# Editing a minibinder against a Burkholderiaceae DUF995 domain-containing protein

Target, a DUF995 domain-containing protein from Burkholderiaceae: MIGVLLLAGAALAQTSPANKPIESTHRAGPNGLEGWIESYPFEDGQSYPTTLVIAQGRYVIRRIKGDPFVWRWMFWENGKQVAYQTGSLHFNLWCVLVDIPSGRELAHHDCYRELADDAPAWVKSLQDAR

Starting minibinder: MSSSRSAFSLMEIRYLFNQLEKGDPDQRKQVLENALDYLEDELESGEFEDEREERRAIRIYAALRELLRAVEDEDFDEFLRAFRRMFR

Predicted structure:
């Protein structure tokens, strides 16, 4: 008996299109939300975390591009908002708060130096986010 | 673990150029001082992967020092263009 089963799936090398991003672990949020960071290859052969993706259900509802990076991020106000860090950890770091339904920036705050005691609650929480 | 990259990655250097090109003198000064403080810490630690990375950090440091000296000068853009040419 010739047992040549068509195992094309097992024999196929998986190929990825050039410039496919690397995804961070997806994190669940309220109301069926989830978010993750996409990292893209650059001219120097390194991949950089430049995009925060927010999805609900099976649909991407927001893509937020850093200037140029996205570092820590978290959902805020029960998933109506998202906060993220952007810029450079080494010389210029900003915290940004975005309304998810509209995509509009609600606030930003300098996050490079140690936070003042009266810094907004969302900024302090973001400092401790993953 | 803190940053494991070289002094500044290429994309980070291009971000630095953009901030210096578009910034007013106060923003330029703040960005330059922050970058110099970071480089001073790296250079003082002496924990570079190799001599090439240390030389790169020294060249960047020297260039940023010159930019800071010129931060309020009308020829700042000329110094910025010279720095940019170092990284093509």
């Amino acid at each position: 008996m010739i047992g040549v089963l068509l195992l094309a799936g097992a024999a196929l090398a998986q190929t990825s299109p050039a410039n496919k991003p690397i995804e961070s672990t997806h994190r669940a949020g309220p109301n069926g939300l989830e978010g993750w960071i996409e990292s893209y290859p650059f001219e120097d052969g390194q991949s950089y975390p430049t995009t925060l993706v927010i999805a609900q259900g099976r649909y991407v509802i927001r893509r937020i591009k850093g200037d140029p990076f996205v570092w820590r991020w978290m959902f805020w106000e029960n998933g109506k908002q998202v906060a993220y860090q952007t810029g450079s950890l080494h010389f210029n770091l900003w915290c940004v708060l975005v309304d998810i339904p509209s995509g509009r920036e609600l606030a930003h705050h300098d996050c490079y130096r140690e936070l003042a005691d009266d810094a907004p609650a969302w900024v302090k929480s973001l400092q401790d986010a993953r | 673990m803190s940053s494991s990259r070289s002094a500044f990655s290429l994309m980070e250097i291009r971000y630095l150029f953009n901030q210096l090109e578009k910034g007013d003198p106060d923003q330029r000064k703040q960005v330059l001082e922050n970058a110099l403080d970071y480089l001073e810490d790296e250079l003082e630690s002496g924990e570079f992967e190799d001599e090439r990375e240390e030389r790169r950090a020294i060249r960047i440091y020297a260039a940023l020092r010159e930019l800071l000296r010129a931060v309020e000068d009308e020829d700042f853009d000329e110094f910025l263009r010279a720095f940019r040419r170092m990284f093509r």

All structures and binding changes described here are computed predictions, not measurements.

## Trial 1: F8V and Y38S

What happens when the binder takes F8V in a loop and Y38S in helix 2?

Result: Predicted binding is greatly reduced. In the starting design, F8 lies against target H90 and F91, and Y38 against H90. The variant cannot be placed reliably, perhaps because smaller side chains leave these target rings uncovered.

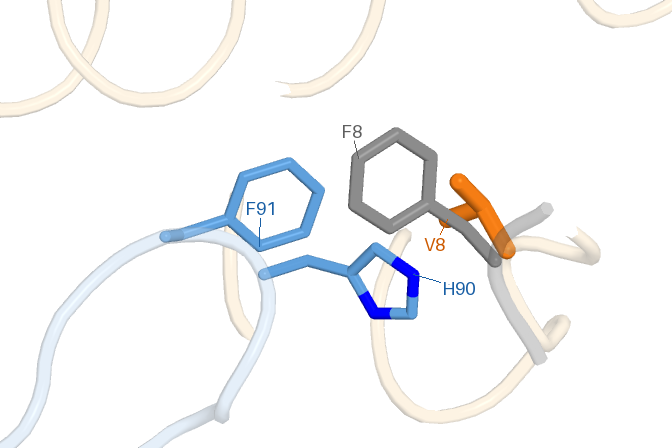
F8V near target H90 and F91, with the old side chain gray, the new one orange and target residues blue. Dashes in these pictures mark polar contacts in a single prediction; the text follows the consensus of the predictions, so the two can differ.

## Trial 2: S9L and L10M

How does the binder fare with S9L in that loop and L10M in helix 1?

Result: Predicted affinity falls sharply. Residue 9 trades target Y48 for F91, while M10 loses leucine's contacts with target F42 and D44. The binder shifts, drawing its F8 away from target F91 and its E12 away from F69.

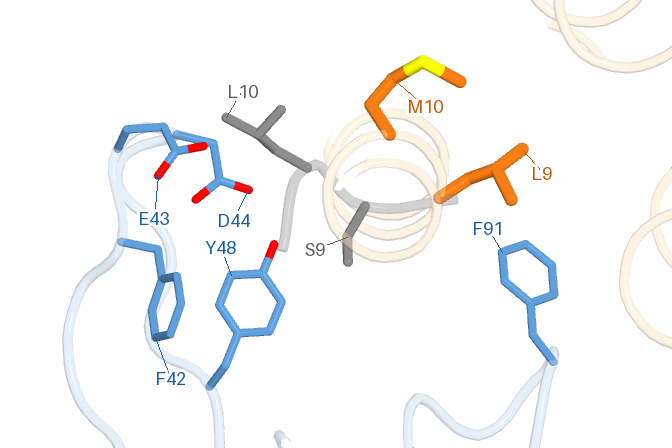
S9L and L10M with target F42, D44, Y48 and F91.

## Trial 3: L16M and N34L

What follows from L16M in helix 1 and N34L in helix 2?

Result: The pair is predicted to impair binding severely. Both original residues touch target F91, and N34 also hydrogen-bonds to its backbone and to target R113. Leucine's side chain cannot form such bonds, which may help explain why no dependable complex emerges.

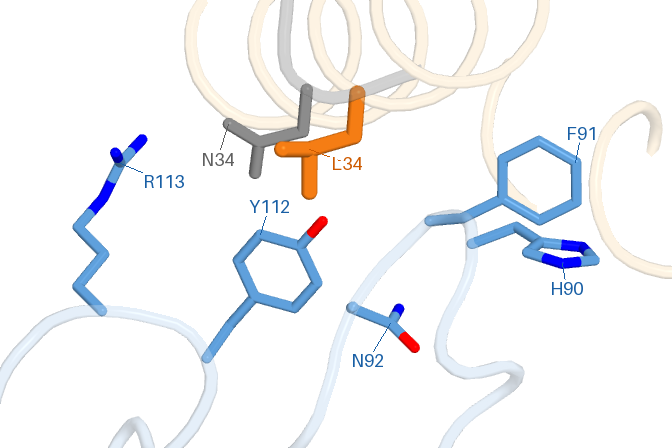
N34L with target F91, Y112 and R113.

## Trial 4: S9P and D50S

What do the loop edits S9P and D50S do?

Result: Predicted binding is much reduced. Binder S9 rests against target Y48, whereas D50 has no lasting target contact. The variant's position is uncertain; proline may constrain the loop unfavorably, though D50S could also contribute.

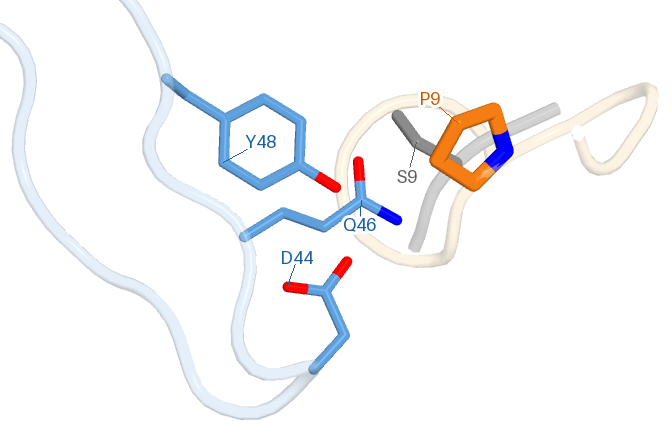
S9P near target D44, Q46 and Y48.

## Trial 5: Y15V and A35V

What if Y15V and A35V put a valine in both helix 1 and helix 2?

Result: Predicted affinity falls steeply, leaving no trustworthy arrangement. Binder Y15 spans target D67, P68, G87, S88 and F91 and hydrogen-bonds to N92. Valine is probably too short for that job, yet may be too bulky where A35 meets target F91.

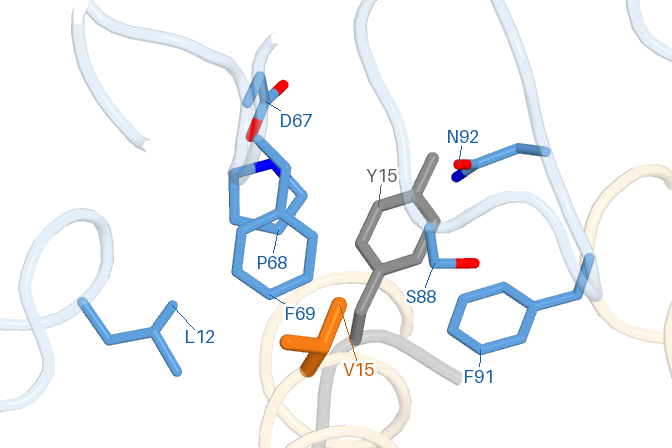
Y15V with target D67, P68, S88, F91 and N92.

## Trial 6: L10H and V31H

What changes with L10H in helix 1 and V31H in helix 2?

Result: These edits are predicted to impair binding greatly. H10 keeps leucine's contacts with target F42 and D44. H31 still touches target F91, and adds a hydrogen bond to its backbone and contact with N92. Elsewhere, binder Q19 loses its bond to N92, E12 leaves F91 and M11 leaves P68, losses that may outweigh the gains.

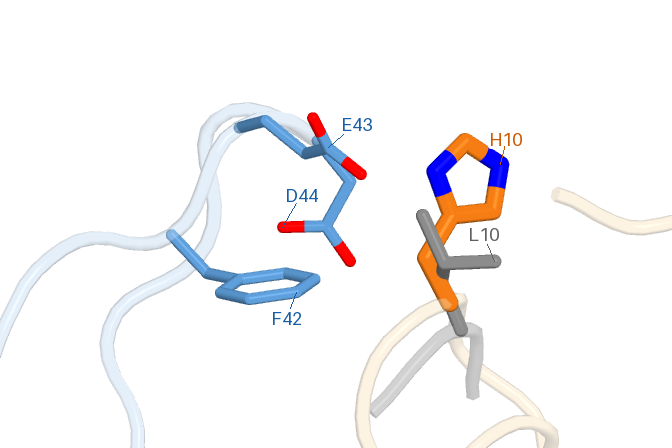
L10H beside target F42, E43 and D44.

## Trial 7: E12D and Y38F

What comes of E12D in helix 1 together with Y38F?

Result: Predicted binding is sharply reduced. Binder E12 hydrogen-bonds to target S88 and H90; the shorter D12 keeps the H90 bond but loses S88 and F69. F38 touches target F91 as well as H90, but the binder shifts, parting its S9 from target Y48 and its L10 from F42. Keeping the charge without the reach appears insufficient.

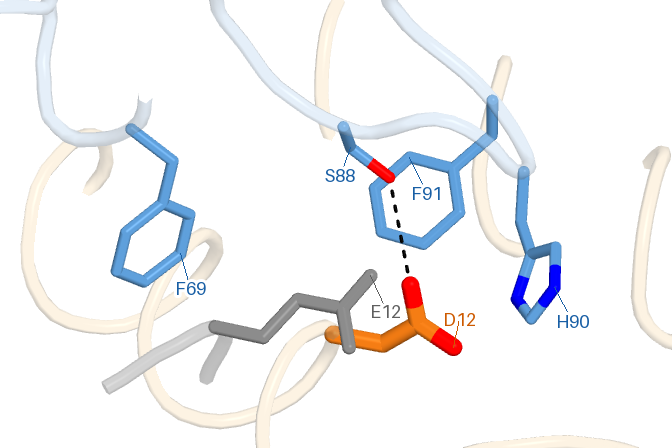
E12D with target F69, S88, H90 and F91.

## Trial 8: E12D and N34R

How does E12D do alongside N34R?

Result: Predicted affinity falls. D12 again misses target S88, and the binder shifts. R34 exchanges asparagine's hydrogen bonds to the target's F91 backbone and R113 for one to N92 and a salt bridge with D110. These may soften the loss, which is smaller than in trial 7.

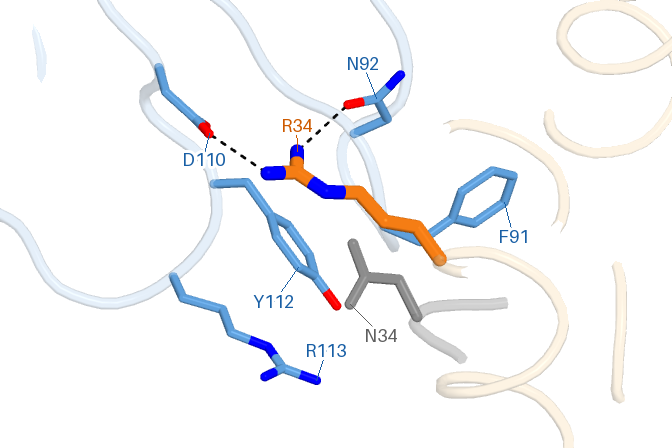
N34R with target F91, N92, D110, Y112 and R113.

## Trial 9: F8K and E12D

And when E12D is paired with F8K?

Result: Predicted binding is heavily reduced, and the binder has no well-defined placement. Both original residues contact target H90 and F91. A flexible, charged lysine probably replaces a flat ring poorly there, compounding the shorter reach of aspartate.

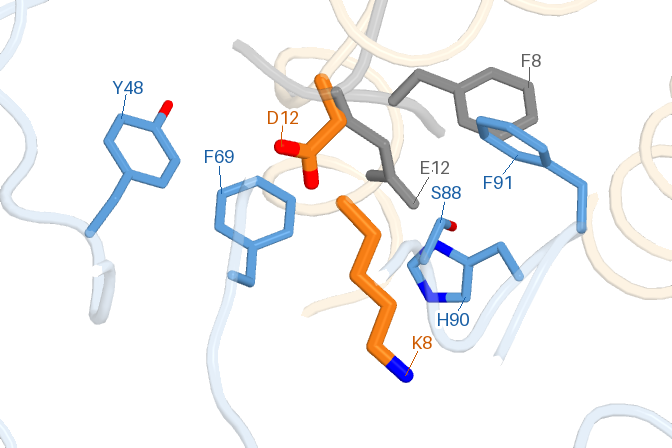
F8K and E12D, laid onto the working design's pose, near target S88, H90 and F91.

## Trial 10: V31I and D75E

What is the effect of V31I with D75E in helix 4?

Result: Predicted binding is improved, and both edits enter the working design. I31 keeps valine's contact with target F91 and also reaches N92, while residue 75 has no persistent target contact in either form. A slightly larger aliphatic side chain plausibly fits better, although neither edit is tested alone.

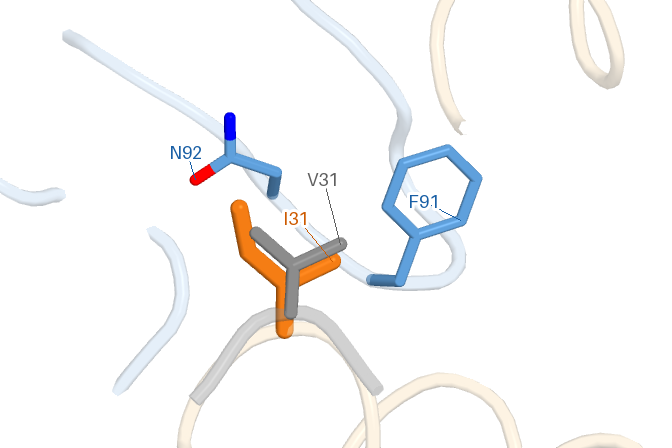
V31I beside target F91 and N92.

## Trial 11: Y15L and L16I

How does the working design respond to Y15L and L16I?

Result: Predicted affinity falls a long way, and the complex cannot be modelled with confidence. Leucine lacks the ring that binder Y15 spreads across the target's loops and the hydroxyl it offers N92. Isoleucine branches nearer the backbone than L16 and may meet target F91 less well.

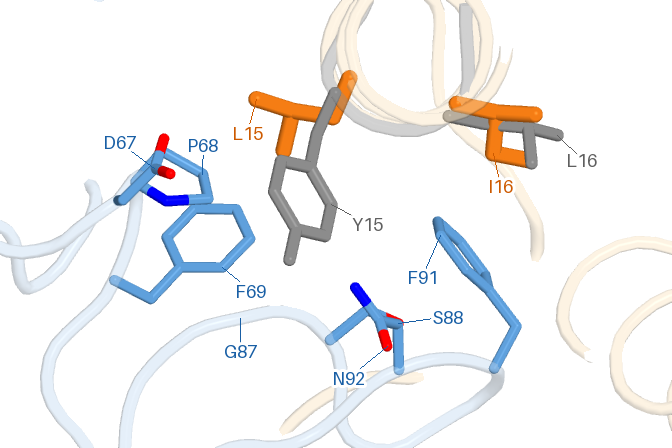
Y15L and L16I, laid onto the working design's pose, near target P68, S88, F91 and N92.

## Trial 12: I31F and Y38N

What happens with I31F and Y38N, both in helix 2?

Result: The combination is predicted to impair binding severely. No reliable placement remains to inspect. Phenylalanine may crowd the spot where binder I31 meets target F91 and N92, while asparagine offers target H90 less surface than Y38 does.

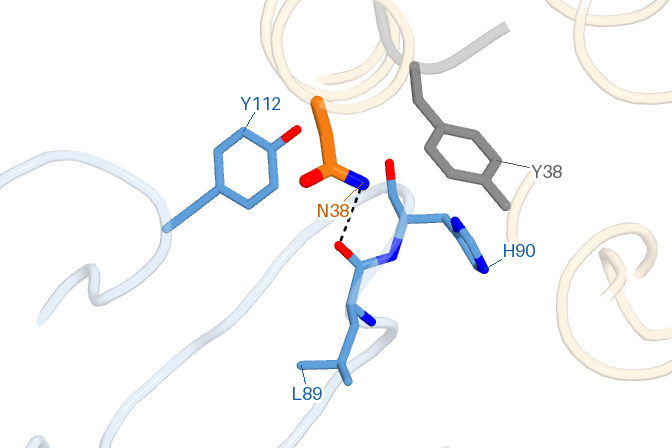
Y38N near target L89, H90 and Y112.

## Trial 13: Q30L and Y38H

What about Q30L and Y38H, along the same helix?

Result: Predicted binding is reduced. Residue 30 only grazes target R113 before and after, and H38 keeps tyrosine's contact with target H90. Binder I31 loses touch with target N92, but the contacts offer little further explanation.

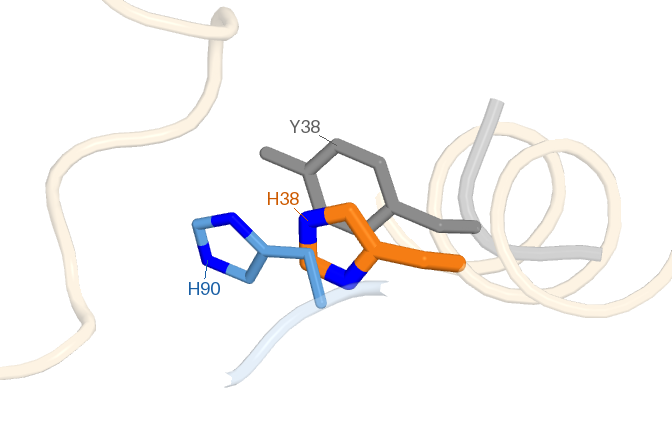
Y38H beside target H90.

## Trial 14: S9I and N34I

Where do S9I and N34I lead?

Result: Predicted affinity falls markedly, with no credible bound arrangement. Isoleucine adds bulk where binder S9 meets target Y48, and at position 34 it removes the amide that bonds to the target's F91 backbone. Either change could be responsible.

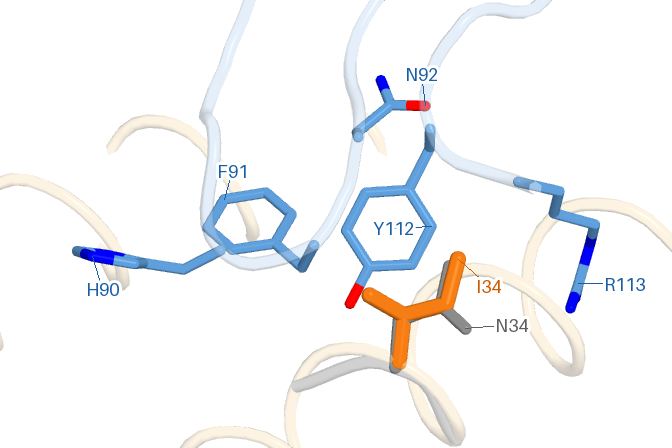
N34I, laid onto the working design's pose, near target F91, Y112 and R113.

## Trial 15: E12M and A35V

What follows when E12M accompanies A35V?

Result: Predicted binding is greatly reduced, and the binder's position becomes uncertain. Methionine has roughly glutamate's length but no carboxylate to hydrogen-bond with target S88 and H90. Valine may again crowd target F91.

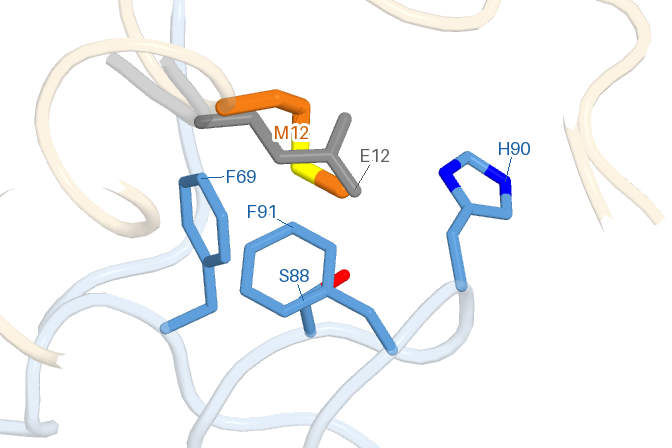
E12M, laid onto the working design's pose, near target F69, S88, H90 and F91.

## Trial 16: Y15F and N34I

How do Y15F and N34I fare together?

Result: They are predicted to impair binding strongly. Both keep their packing partners, but F15 loses the hydrogen bond to target N92, and I34 the one to the target's F91 backbone. Binder I31 also leaves N92, and A35 leaves F91. This suggests that packing alone is insufficient here.

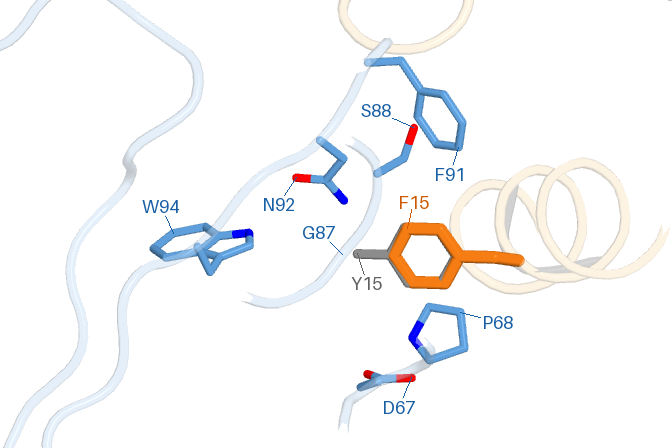
Y15F with target D67, P68, G87, S88, F91 and N92.

## Trial 17: N34S and A35T

What do the neighboring edits N34S and A35T bring?

Result: Predicted affinity falls substantially. S34 hydrogen-bonds to target Y112 instead of the F91 backbone, which binder Q30 now engages. T35 only brushes target H90 and F91, and binder F8 and E12 lose contact with F91. The new bonds apparently do not make up for this looser fit.

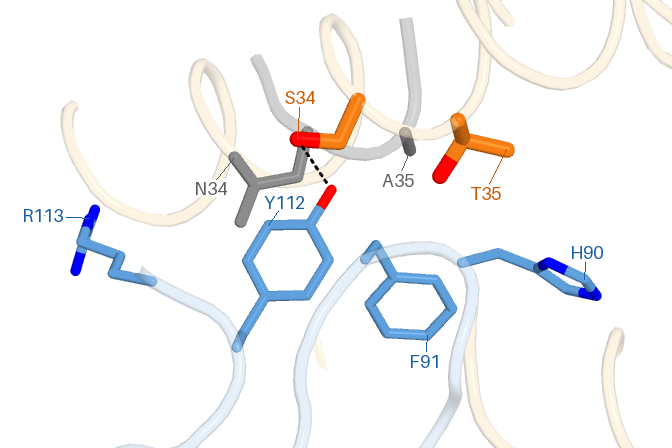
N34S and A35T with target H90, F91, Y112 and R113.

## Trial 18: M11P and E42L

What happens with M11P in helix 1 and E42L in helix 2?

Result: The pair is predicted to improve binding, and both edits are kept. P11 retains methionine's contacts with target F42, Y48 and F69 but gives up P68. Binder residue 42 stays clear of lasting target contact. The contacts do not explain the gain; proline may steady the first turn of helix 1, or leucine may favor helix 2.

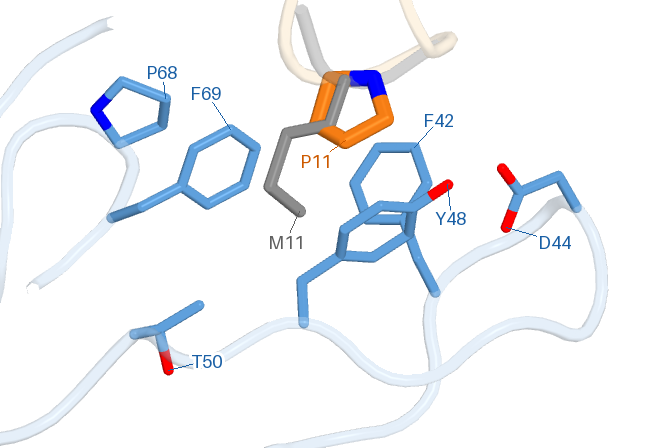
M11P with target F42, Y48, P68 and F69.

## The best design

The best design carries M11P, V31I, E42L and D75E. Its interface is modelled with confidence, and its predicted binding is far better than at the start.

Final sequence: MSSSRSAFSLPEIRYLFNQLEKGDPDQRKQILENALDYLEDLLESGEFEDEREERRAIRIYAALRELLRAVEDEEFDEFLRAFRRMFR

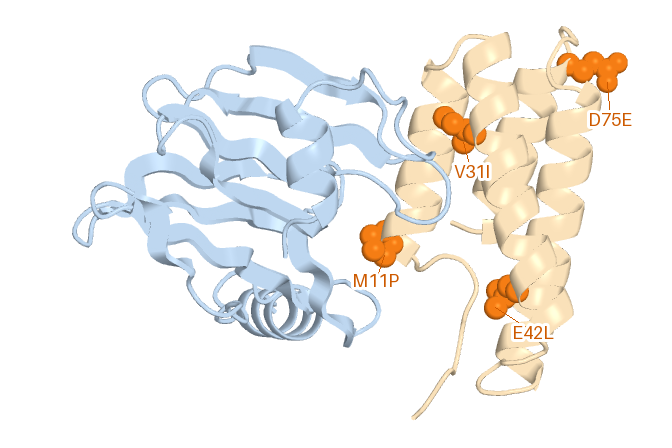
The final complex, with the target pale blue, the binder pale orange and side chains that differ from the start as orange spheres.

## What does this target want from a binder?

The predictions favor enclosing target F91 and neighboring H90 with aromatic binder residues F8 and Y38, aliphatic L16 and I31, and a small A35. They also favor precisely placed polar groups: binder E12 reaching target S88 and H90, Y15 and Q19 bonding to N92, and N34 bonding to the F91 backbone.

At the target's F42, Y48 and F69 patch, the favored binder has a small S9 and nonpolar L10 and P11, with R14 forming a salt bridge to target E43.

The predictions disfavor shortening E12, removing hydrogen-bonding groups at binder positions 12, 15 or 34, replacing F8 or Y38, enlarging residues 9 or 35, and putting an aromatic ring at 31. Because every trial pairs edits, these preferences for individual positions remain inferences.